User: The target is a Fur family ferric uptake regulator from Verrucomicrobiota, possibly just one domain of it, and the binder is a nanobody.

Target: MAYKTRQRDAIWQVVVSSDRPLTPLDICEQAGKSVEGIGIATVYRALKQMIAEGQVRHIDIPGVQPHYEAASRTHHHFFLCERCQRLFDLVGCLRGISSLLPDGFRMKRHEIVIYGDCESCVGKA

Starting nanobody: QVQLQESGGGLVQAGGSLRLSCAVSGIALYRLNVYWYRQAPGKQRELVAIIRYDGEIYYADSAKGRFTISRDNTKNTVYLQMDNLKPEDTAVYYCNAKRFMKHYWGQGTQVTVSS

Here is the predicted structure of the unmutated complex.
Amino acid sequence: MAYKTRQRDAIWQVVVSSDRPLTPLDICEQAGKSVEGIGIATVYRALKQMIAEGQVRHIDIPGVQPHYEAASRTHHHFFLCERCQRLFDLVGCLRGISSLLPDGFRMKRHEIVIYGDCESCVGKA
Amino acid sequence: QVQLQESGGGLVQAGGSLRLSCAVSGIALYRLNVYWYRQAPGKQRELVAIIRYDGEIYYADSAKGRFTISRDNTKNTVYLQMDNLKPEDTAVYYCNAKRFMKHYWGQGTQVTVSS
């Protein structure tokens, strides 16, 4: 049985309230604002437990640091800012993607990652 | 200009109900994650509920079973229905919206629950 702590609660609050997937370092920095003394090792341990319990999902994009989000999220479209390395979830339906398929092909699923500069990074040298 | 305006607060007796509103202008609601926070005197601000741009809802433990978050995209407004109110629910309630690292706050609405 996992023991619930103030540190684990702070980590969960950061993950669930975030508007984007976060790295363990992001989580550590943000959770540290509400509970002093949270180290990166504590964050990794809590994330491992939350994944095992089905509360958190790992996002694994080749060449990108691990990101984490609430397991209730069902996003398959992301934007990666190459400048700041933040990963964003994208809203909306991508019309016309099925037109890329040859006749007789049926799409079951797709995942899209768009690379570029986010609003905070665009236009900076 | 994105602006958030809370309303619907007031004084209510324990066991009563209130519905808070957060009117959003300057951006379509379906582009935002919207949060209700509250802050009681001398306490840290705490999360109450979330409704995300895709309609997913989360409730903090203190709100589960008593509070209901909802939205009306045609009125660009998020609601927090608060039922079976208790004196410990007394706080300033804030509407907050987040998307793509942008953060918007309302000015807050006072909820006071008398025993």
């Amino acid at each position: 049985m996992a023991y619930k702590t103030r540190q684990r609660d702070a980590i969960w609050q950061v993950v669930v309230s975030s508007d984007r997937p976060l790295t363990p370092l992001d989580i550590c920095e943000q959770a540290g604002k509400s509970v002093e003394g949270i180290g990166i090792a504590t964050v990794y341990r809590a994330l491992k437990q939350m994944i095992a319990e089905g509360q958190v999902r790992h996002i694994d994009i080749p060449g990108v640091q691990p990101h984490y989000e609430a397991a209730s999220r069902t996003h398959h479209h992301f934007f990666l800012c190459e400048r700041c390395q933040r990963l964003f979830d994208l809203v909306g339906c991508l019309r016309g993607i099925s037109s890329l398929l040859p006749d007789g092909f049926r799409m079951k699923r797709h995942e899209i990652v768009i690379y570029g500069d986010c609003e905070s990074c665009v236009g900076k040298a | 200009q994105v602006q958030l305006q809370e309303s619907g607060g007031g004084l209510v007796q324990a066991g009563g109900s209130l519905r808070l509103s957060c009117a959003v202008s300057g951006i379509a609601l379906y582009r935002l994650n919207v949060y209700w926070y509250r802050q009681a005197p001398g306490k840290q601000r705490e999360l109450v509920a979330i409704i995300r741009y895709d309609g997913e809802i989360y409730y903090a433990d203190s709100a589960k079973g008593r509070f209901t978050i909802s939205r009306d995209n045609t009125k660009n407004t998020v609601y927090l229905q608060m039922d079976n109110l208790k004196p410990e629910d007394t706080a300033v309630y804030y509407c907050n919206a987040k998307r793509f690292m942008k953060h918007y706050w309302g000015q807050g609405t006072q909820v006071t629950v008398s025993s």

Where is the site?

Expert: It spans the target's helix residues Trp12, Gln13, Val16 and Ser17, strand residues Ala70, Phe88 and Asp89, and loop residues Ser18, Asp19, Ser72 to His76, and Val91. Numbering is sequential along each chain, not an antibody scheme. All structures and binding changes here are a model's predictions, not measurements. Each variant is built on and compared with the reference, the best design so far.

User: What happens with the binder substitutions Y30L, Y58K and K98P?

Expert: They bring a large predicted loss. In the reference, CDR1's Tyr30 grazes target Val91, CDR2's Tyr58 hydrogen-bonds to target Trp12 and rests on Val16, and CDR3's Lys98 lies against target Asp19. The variant has no reliable placement, so its contacts are unknown and no substitution can be singled out.

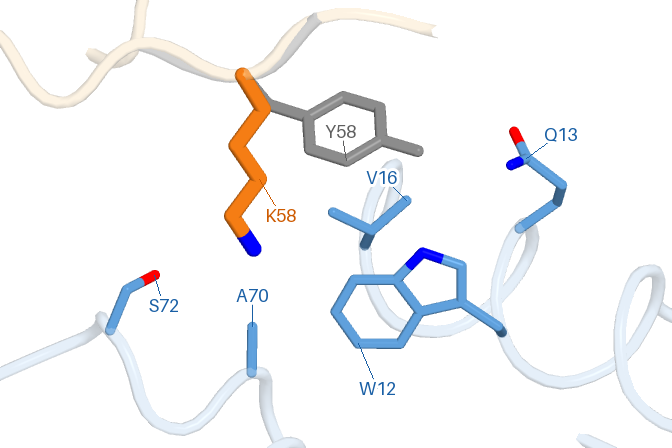
Y58K laid onto the reference pose near Trp12 and Val16, with the old side chain gray, the new one orange and target residues blue. Each close-up shows one of several predicted models, with close polar atoms joined by dashes; the discussion ignores those that don't recur across predictions.

User: What about Y58P with K98F?

Expert: Predicted binding is sharply reduced, and the model cannot settle on a complex. Proline cannot reproduce Tyr58's bond to target Trp12, while phenylalanine removes a positive charge beside target Asp19. Either could matter.

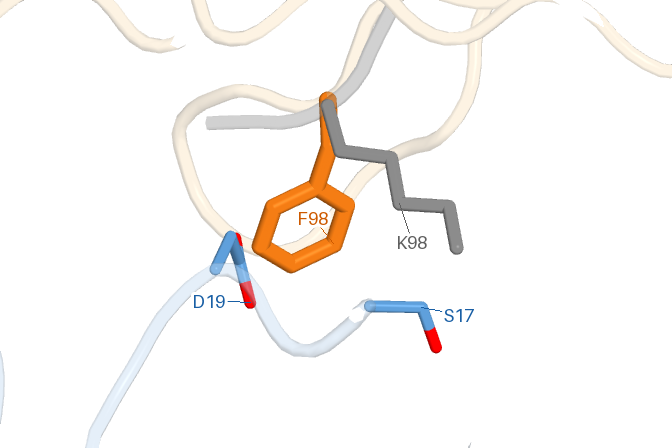
K98F laid onto the reference pose beside target Ser17 and Asp19.

User: And Y35N, Y53P and F100L?

Expert: These are predicted to be tolerated, with about no change, so the reference stays. In CDR1, Tyr35 bonds to the target's Ser17 backbone; Asn35 only brushes that residue, but binder Asn33 picks up such a bond, perhaps compensating. In CDR2, Pro53 loses Tyr53's bond to target Asp89 but still touches Val91. In CDR3, Leu100 keeps Phe100's backbone bond to target Asp19 and its contact with Phe88.

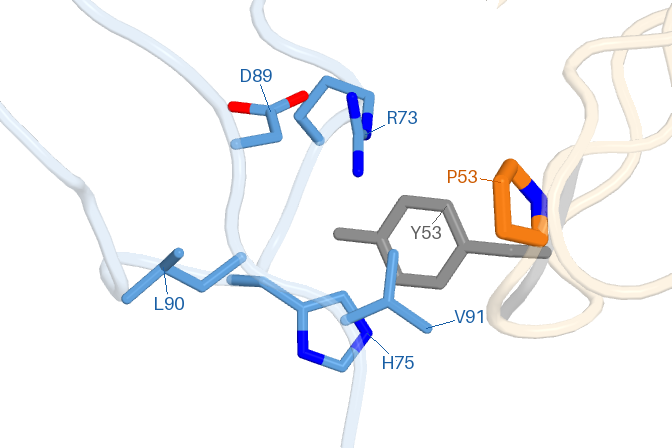
Y53P with target Arg73, Asp89 and Val91.

User: How does R52Q with Y58L fare?

Expert: It is far less likely to bind, by the model, and gets no dependable pose. CDR2's Arg52 bonds to the target backbone at Val16 and Ser18 and lies against Arg73 despite their like charges. Glutamine would relieve that repulsion but has less reach, and Leu58 cannot hydrogen-bond to target Trp12.

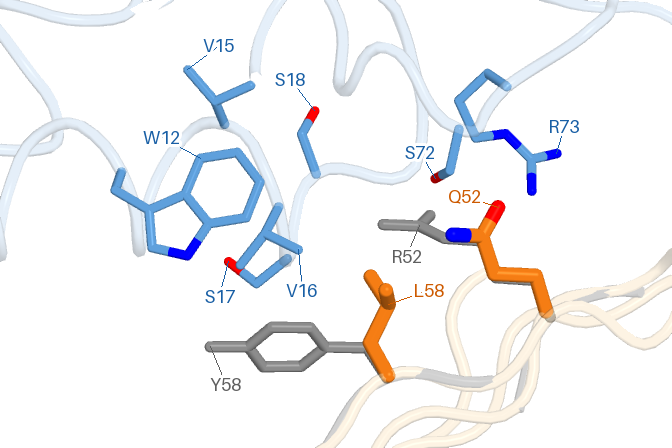
R52Q and Y58L laid onto the reference pose near target Trp12, Val16 and Arg73.

User: What do N33L and Y53F do?

Expert: They are predicted to be severely damaging, leaving the pose uncertain. Phe53 lacks the hydroxyl that bonds to target Asp89, but the tolerated Pro53 variant lacks it too. That casts some suspicion on CDR1's position 33, where leucine replaces a polar asparagine at the edge of target Asp19.

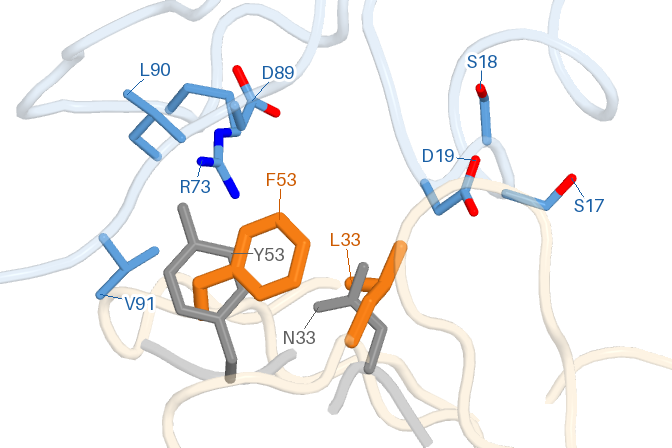
Y53F and N33L with target Asp19, Asp89 and Val91.

User: Suppose the substitutions are Y30F and Y58F?

Expert: Expect a much weaker binder, with no trustworthy pose. Each substitution removes just a hydroxyl. Tyr30 hardly meets the target, whereas Tyr58 bonds to its Trp12, so that bond is the likelier cause, though the pair leaves this unproven.

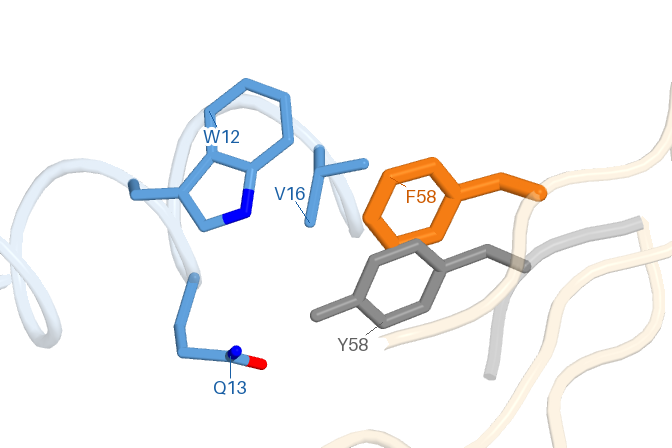
Y58F with target Trp12, Gln13 and Val16.

User: And Y35F with F100Y?

Expert: The predicted loss is large, and no clear complex emerges. Phe35 cannot bond to the target's Ser17 backbone, and Tyr100 adds a hydroxyl to a ring that sits against target Phe88. Since the Asn35 variant also gives up that bond, the old contacts do not fully explain this.

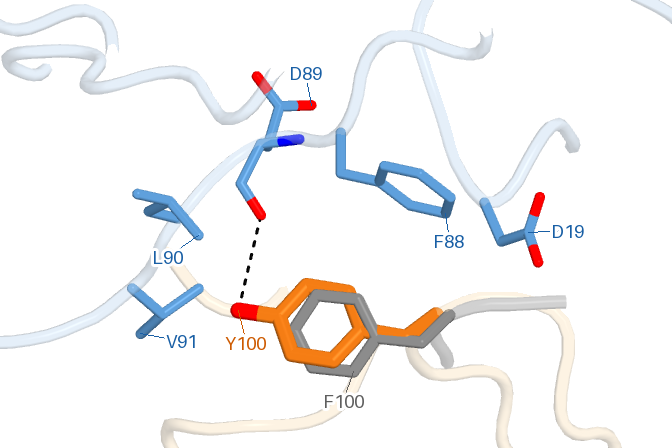
F100Y with target Asp19 and Phe88.

User: What comes of Y53K and K102R?

Expert: Predicted binding is essentially unchanged, and neither is kept. Lys53 touches target Val91 without tyrosine's bond to Asp89, again suggesting that bond is dispensable. In CDR3, Arg102 preserves the positive charge and Lys102's salt bridge with target Glu119.

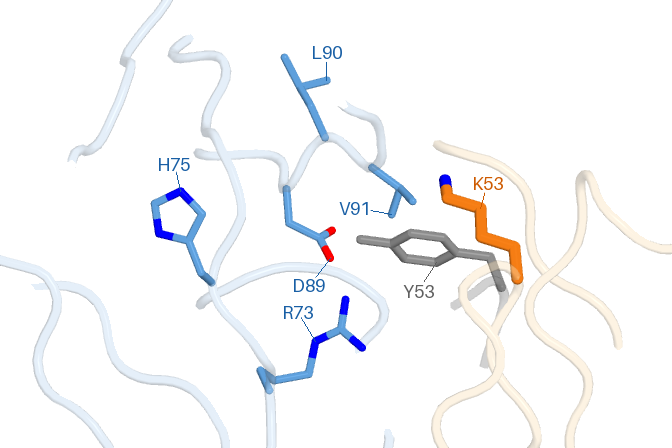
Y53K with target Asp89 and Val91.

User: How about Y35R and F100P?

Expert: Together they are predicted to be highly damaging, with no credible placement. Arginine puts a long, charged chain where Tyr35 meets target Ser17. Proline restricts the CDR3 backbone and has no amide hydrogen, which could disrupt position 100's backbone bond to target Asp19.

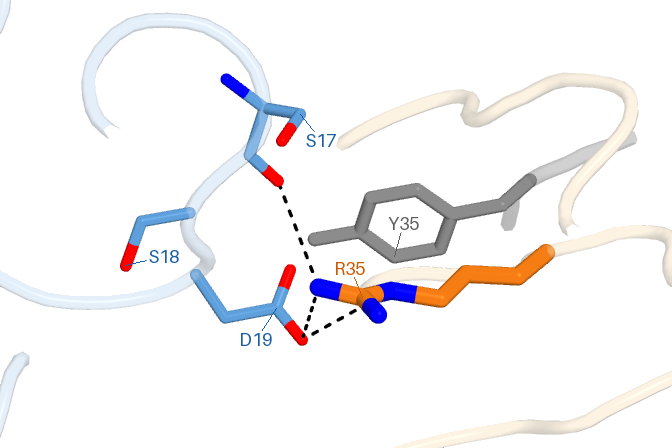
Y35R with target Ser17, Ser18 and Asp19.

User: What about D54T with Y58N?

Expert: Predicted binding is greatly reduced, and the pose is unresolved. CDR2's Asp54 forms a salt bridge with target Arg73, which neutral threonine cannot do. Asn58 is probably too short to both reach target Trp12 and cover Val16.

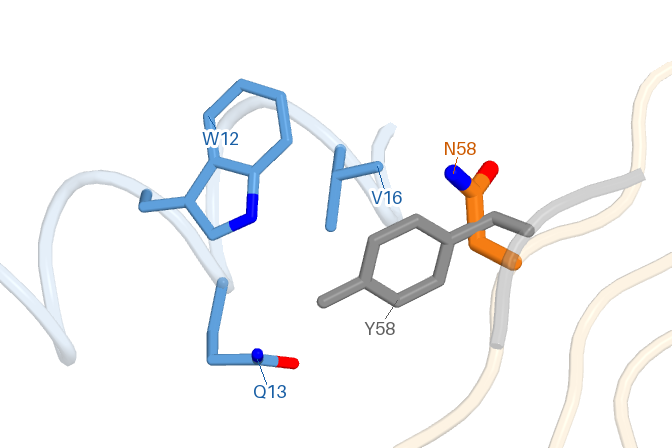
Y58N with target Trp12, Gln13 and Val16.

User: And N33L, Y35R and K98L together?

Expert: By the model, this variant is much less likely to bind, and it has no definite pose. All three original residues face the target's Ser17 to Asp19 stretch. Leucines may suit that polar surface poorly, but Arg35 is also a suspect.

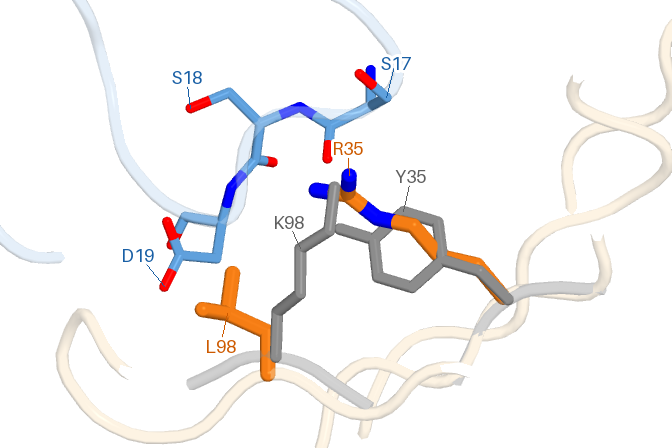
Y35R and K98L laid onto the reference pose beside target Ser17 to Asp19.

User: What happens with F100H and M101G?

Expert: This is a predicted gain, and the variant becomes the reference. His100 keeps the backbone bond to target Asp19 but gives up Phe100's contact with Phe88. Next to it in CDR3, Met101 lies against target Arg20, Arg86 and Phe88; Gly101 trades those contacts for its own backbone bond to Asp19. Glycine's flexibility may let the loop fit there, though the credit belongs to the pair. Elsewhere, binder Glu56 loses its bond to target Ser72.

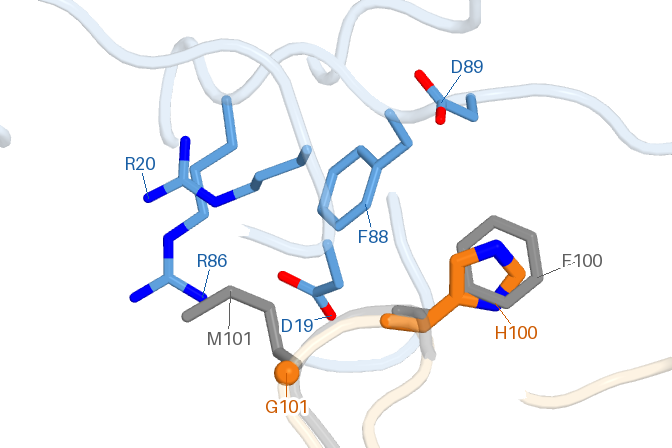
M101G and F100H with target Asp19, Arg20, Arg86 and Phe88.

User: What about R31Y, Y53T and D54E?

Expert: The result is expected to be a weaker binder, so the reference stands. Neither arginine nor tyrosine at CDR1's position 31 touches the target steadily. Thr53 keeps contact with target Val91 but loses Asp89, and Glu54 retains the salt bridge with Arg73. Other variants lose the Asp89 bond at no evident cost, so the contacts give no clear reason.

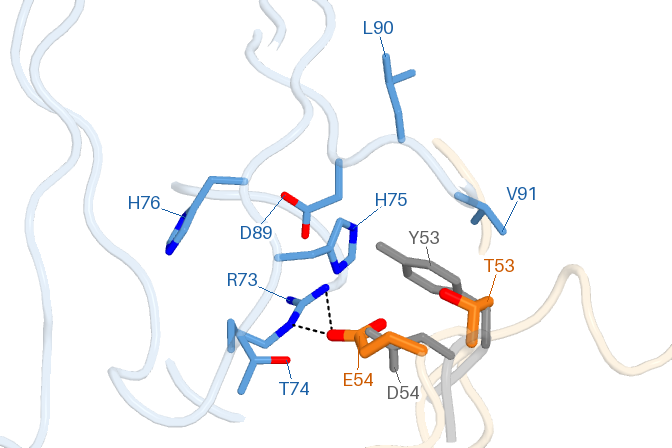
Y53T and D54E with target Arg73, Asp89 and Val91.

User: And Y53R, Y58T and R99F?

Expert: They produce a heavy predicted loss and no convincing complex. Threonine removes Tyr58's ring from target Trp12 and Val16. Arg53 could also bring positive charge near target Arg73, while Phe99 replaces a CDR3 arginine that skims target Asp19. Their effects cannot be separated.

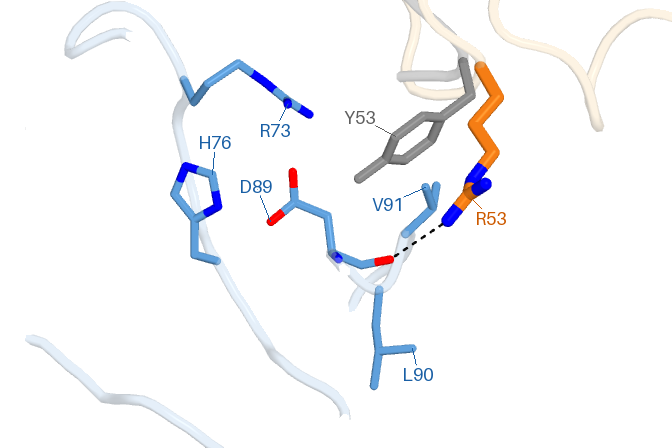
Y53R with target Arg73, Asp89 and Val91.

User: How do E56N and K102Y fare?

Expert: They are predicted to be tolerated, with no real gain, and are not carried forward. CDR2's Glu56 has a salt bridge with target Arg73 and bonds to Thr74. Asn56 still touches Arg73 but bonds to the Ser72 backbone instead, suggesting that a charge is optional here. Position 102 only grazes target Glu119 with either side chain.

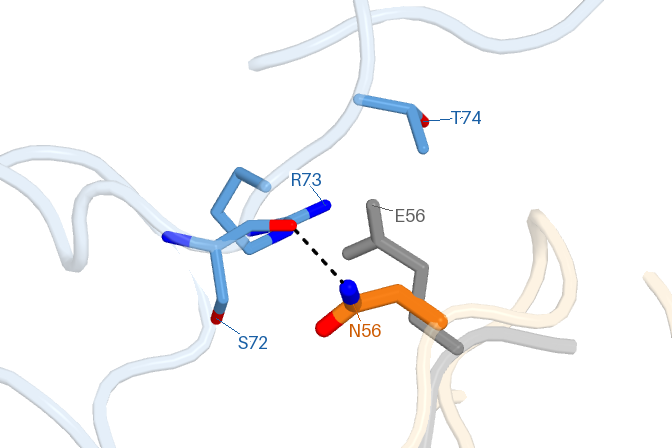
E56N with target Ser72, Arg73 and Thr74.

User: What about D54E with E56S?

Expert: Predicted binding is improved, making this the new reference. The longer Glu54 keeps the salt bridge with target Arg73 and now bonds to the Thr74 backbone. Ser56 gives up glutamate's salt bridge and hydrogen bonds but stays against both residues. Binder Arg52 gains a bond to target Ser72 while losing Ser18, and Tyr53 gains bonds to Arg73 and the Leu90 backbone. Since D54E also appears in a variant with a predicted loss, it may need the room that a smaller residue 56 leaves.

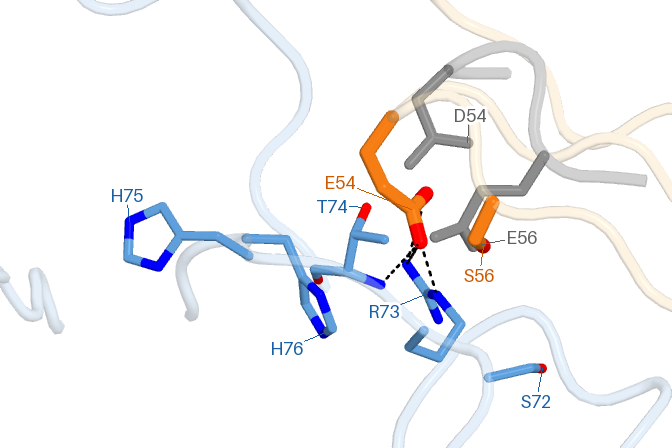
E56S and D54E with target Ser72, Arg73 and Thr74.

User: And R31Y, R52W and Y53T?

Expert: These are predicted to be advantageous, and the reference now takes all three. Trp52 gives up arginine's hydrogen bonds, rests on target Val16, Ala70 and Arg73, and removes the like-charge pairing with Arg73. Thr53 keeps only the contact with target Val91, which Tyr31 touches as Arg31 does. Binder Ser56 gains a bond to the target's Thr74 backbone as Glu54 loses its own. R31Y and Y53T accompany a predicted loss earlier, so Trp52 is a plausible driver, but the background differs and nothing isolates it.

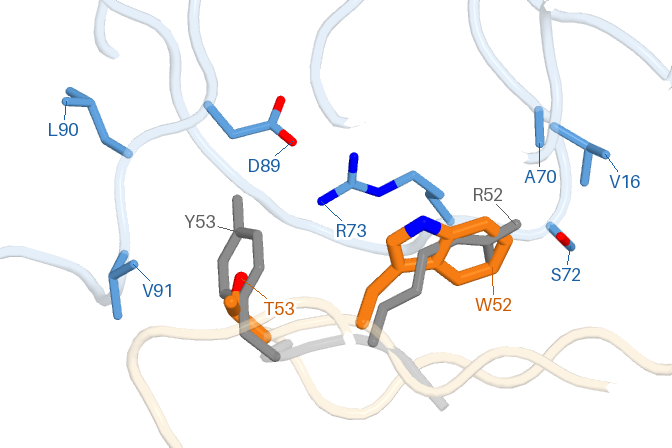
R52W and Y53T with target Val16, Ala70, Arg73 and Val91.

User: What do N33Q, E54L and G101N do?

Expert: They make for a much weaker expected binder that the model cannot place reliably. Leucine removes Glu54's salt bridge with target Arg73. Asn101 may hinder the backbone shape that lets glycine bond to target Asp19, and Gln33 lengthens a residue already skirting Asp19, Arg73 and Asp89.

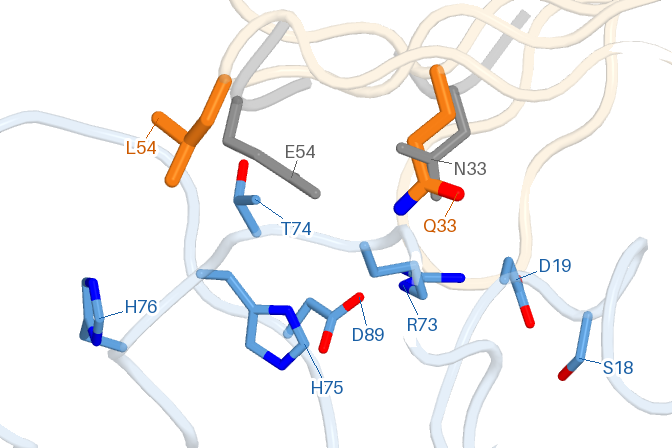
E54L and N33Q with target Asp19, Arg73 and His76.

User: And E54L with S56T?

Expert: Predicted binding is drastically reduced, with no settled pose. Glu54, which pairs with target Arg73 and touches His76, again loses its charge. That is the likelier cause, though threonine's extra methyl could disturb Ser56's bonds to target Thr74.

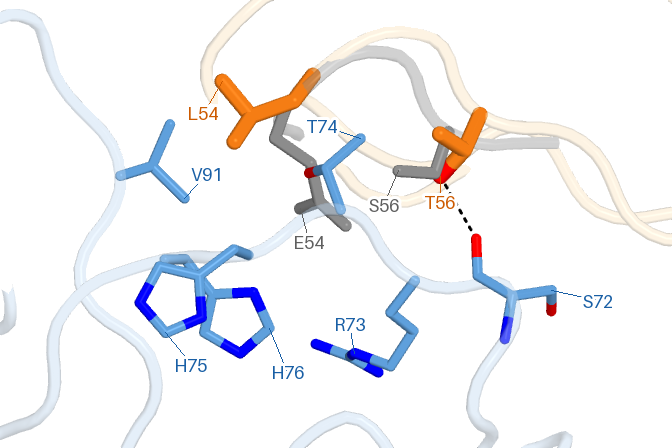
E54L and S56T with target Arg73, Thr74 and His76.

User: Which design is best overall?

Expert: The one carrying R31Y, R52W, Y53T, D54E, E56S, F100H and M101G. It is expected to be a far stronger binder than the start, although its predicted interface is only moderately confident.

Final sequence: QVQLQESGGGLVQAGGSLRLSCAVSGIALYYLNVYWYRQAPGKQRELVAIIWTEGSIYYADSAKGRFTISRDNTKNTVYLQMDNLKPEDTAVYYCNAKRHGKHYWGQGTQVTVSS

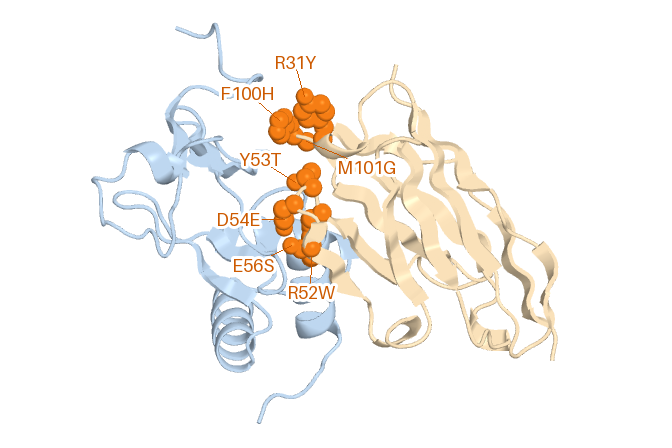
The final complex, with the target pale blue, the binder pale orange and side chains that differ from the start as orange spheres.

User: So what does this target want from a binder?

Expert: The predictions favor an interface centered on CDR2: tyrosine at 58 for target Trp12 and Val16, tryptophan at 52 across Val16, Ala70 and Arg73, an acid at 54 to pair with Arg73, and a small polar residue at 56 for Thr74. Position 53 is more permissive, with several side chains reaching target Val91, which binder Tyr30 and Tyr31 also touch. Binder Tyr35 and Lys98 hydrogen-bond to the target backbone around Ser17, while His100 and Gly101 present their own backbone to Asp19.

The predictions disfavor replacing Tyr58 or Lys98, removing the charge at 54, and putting leucine or glutamine at 33 or arginine at 35. Every variant with one of these shows a large predicted loss, but each carries other substitutions too, so the individual roles remain inferences.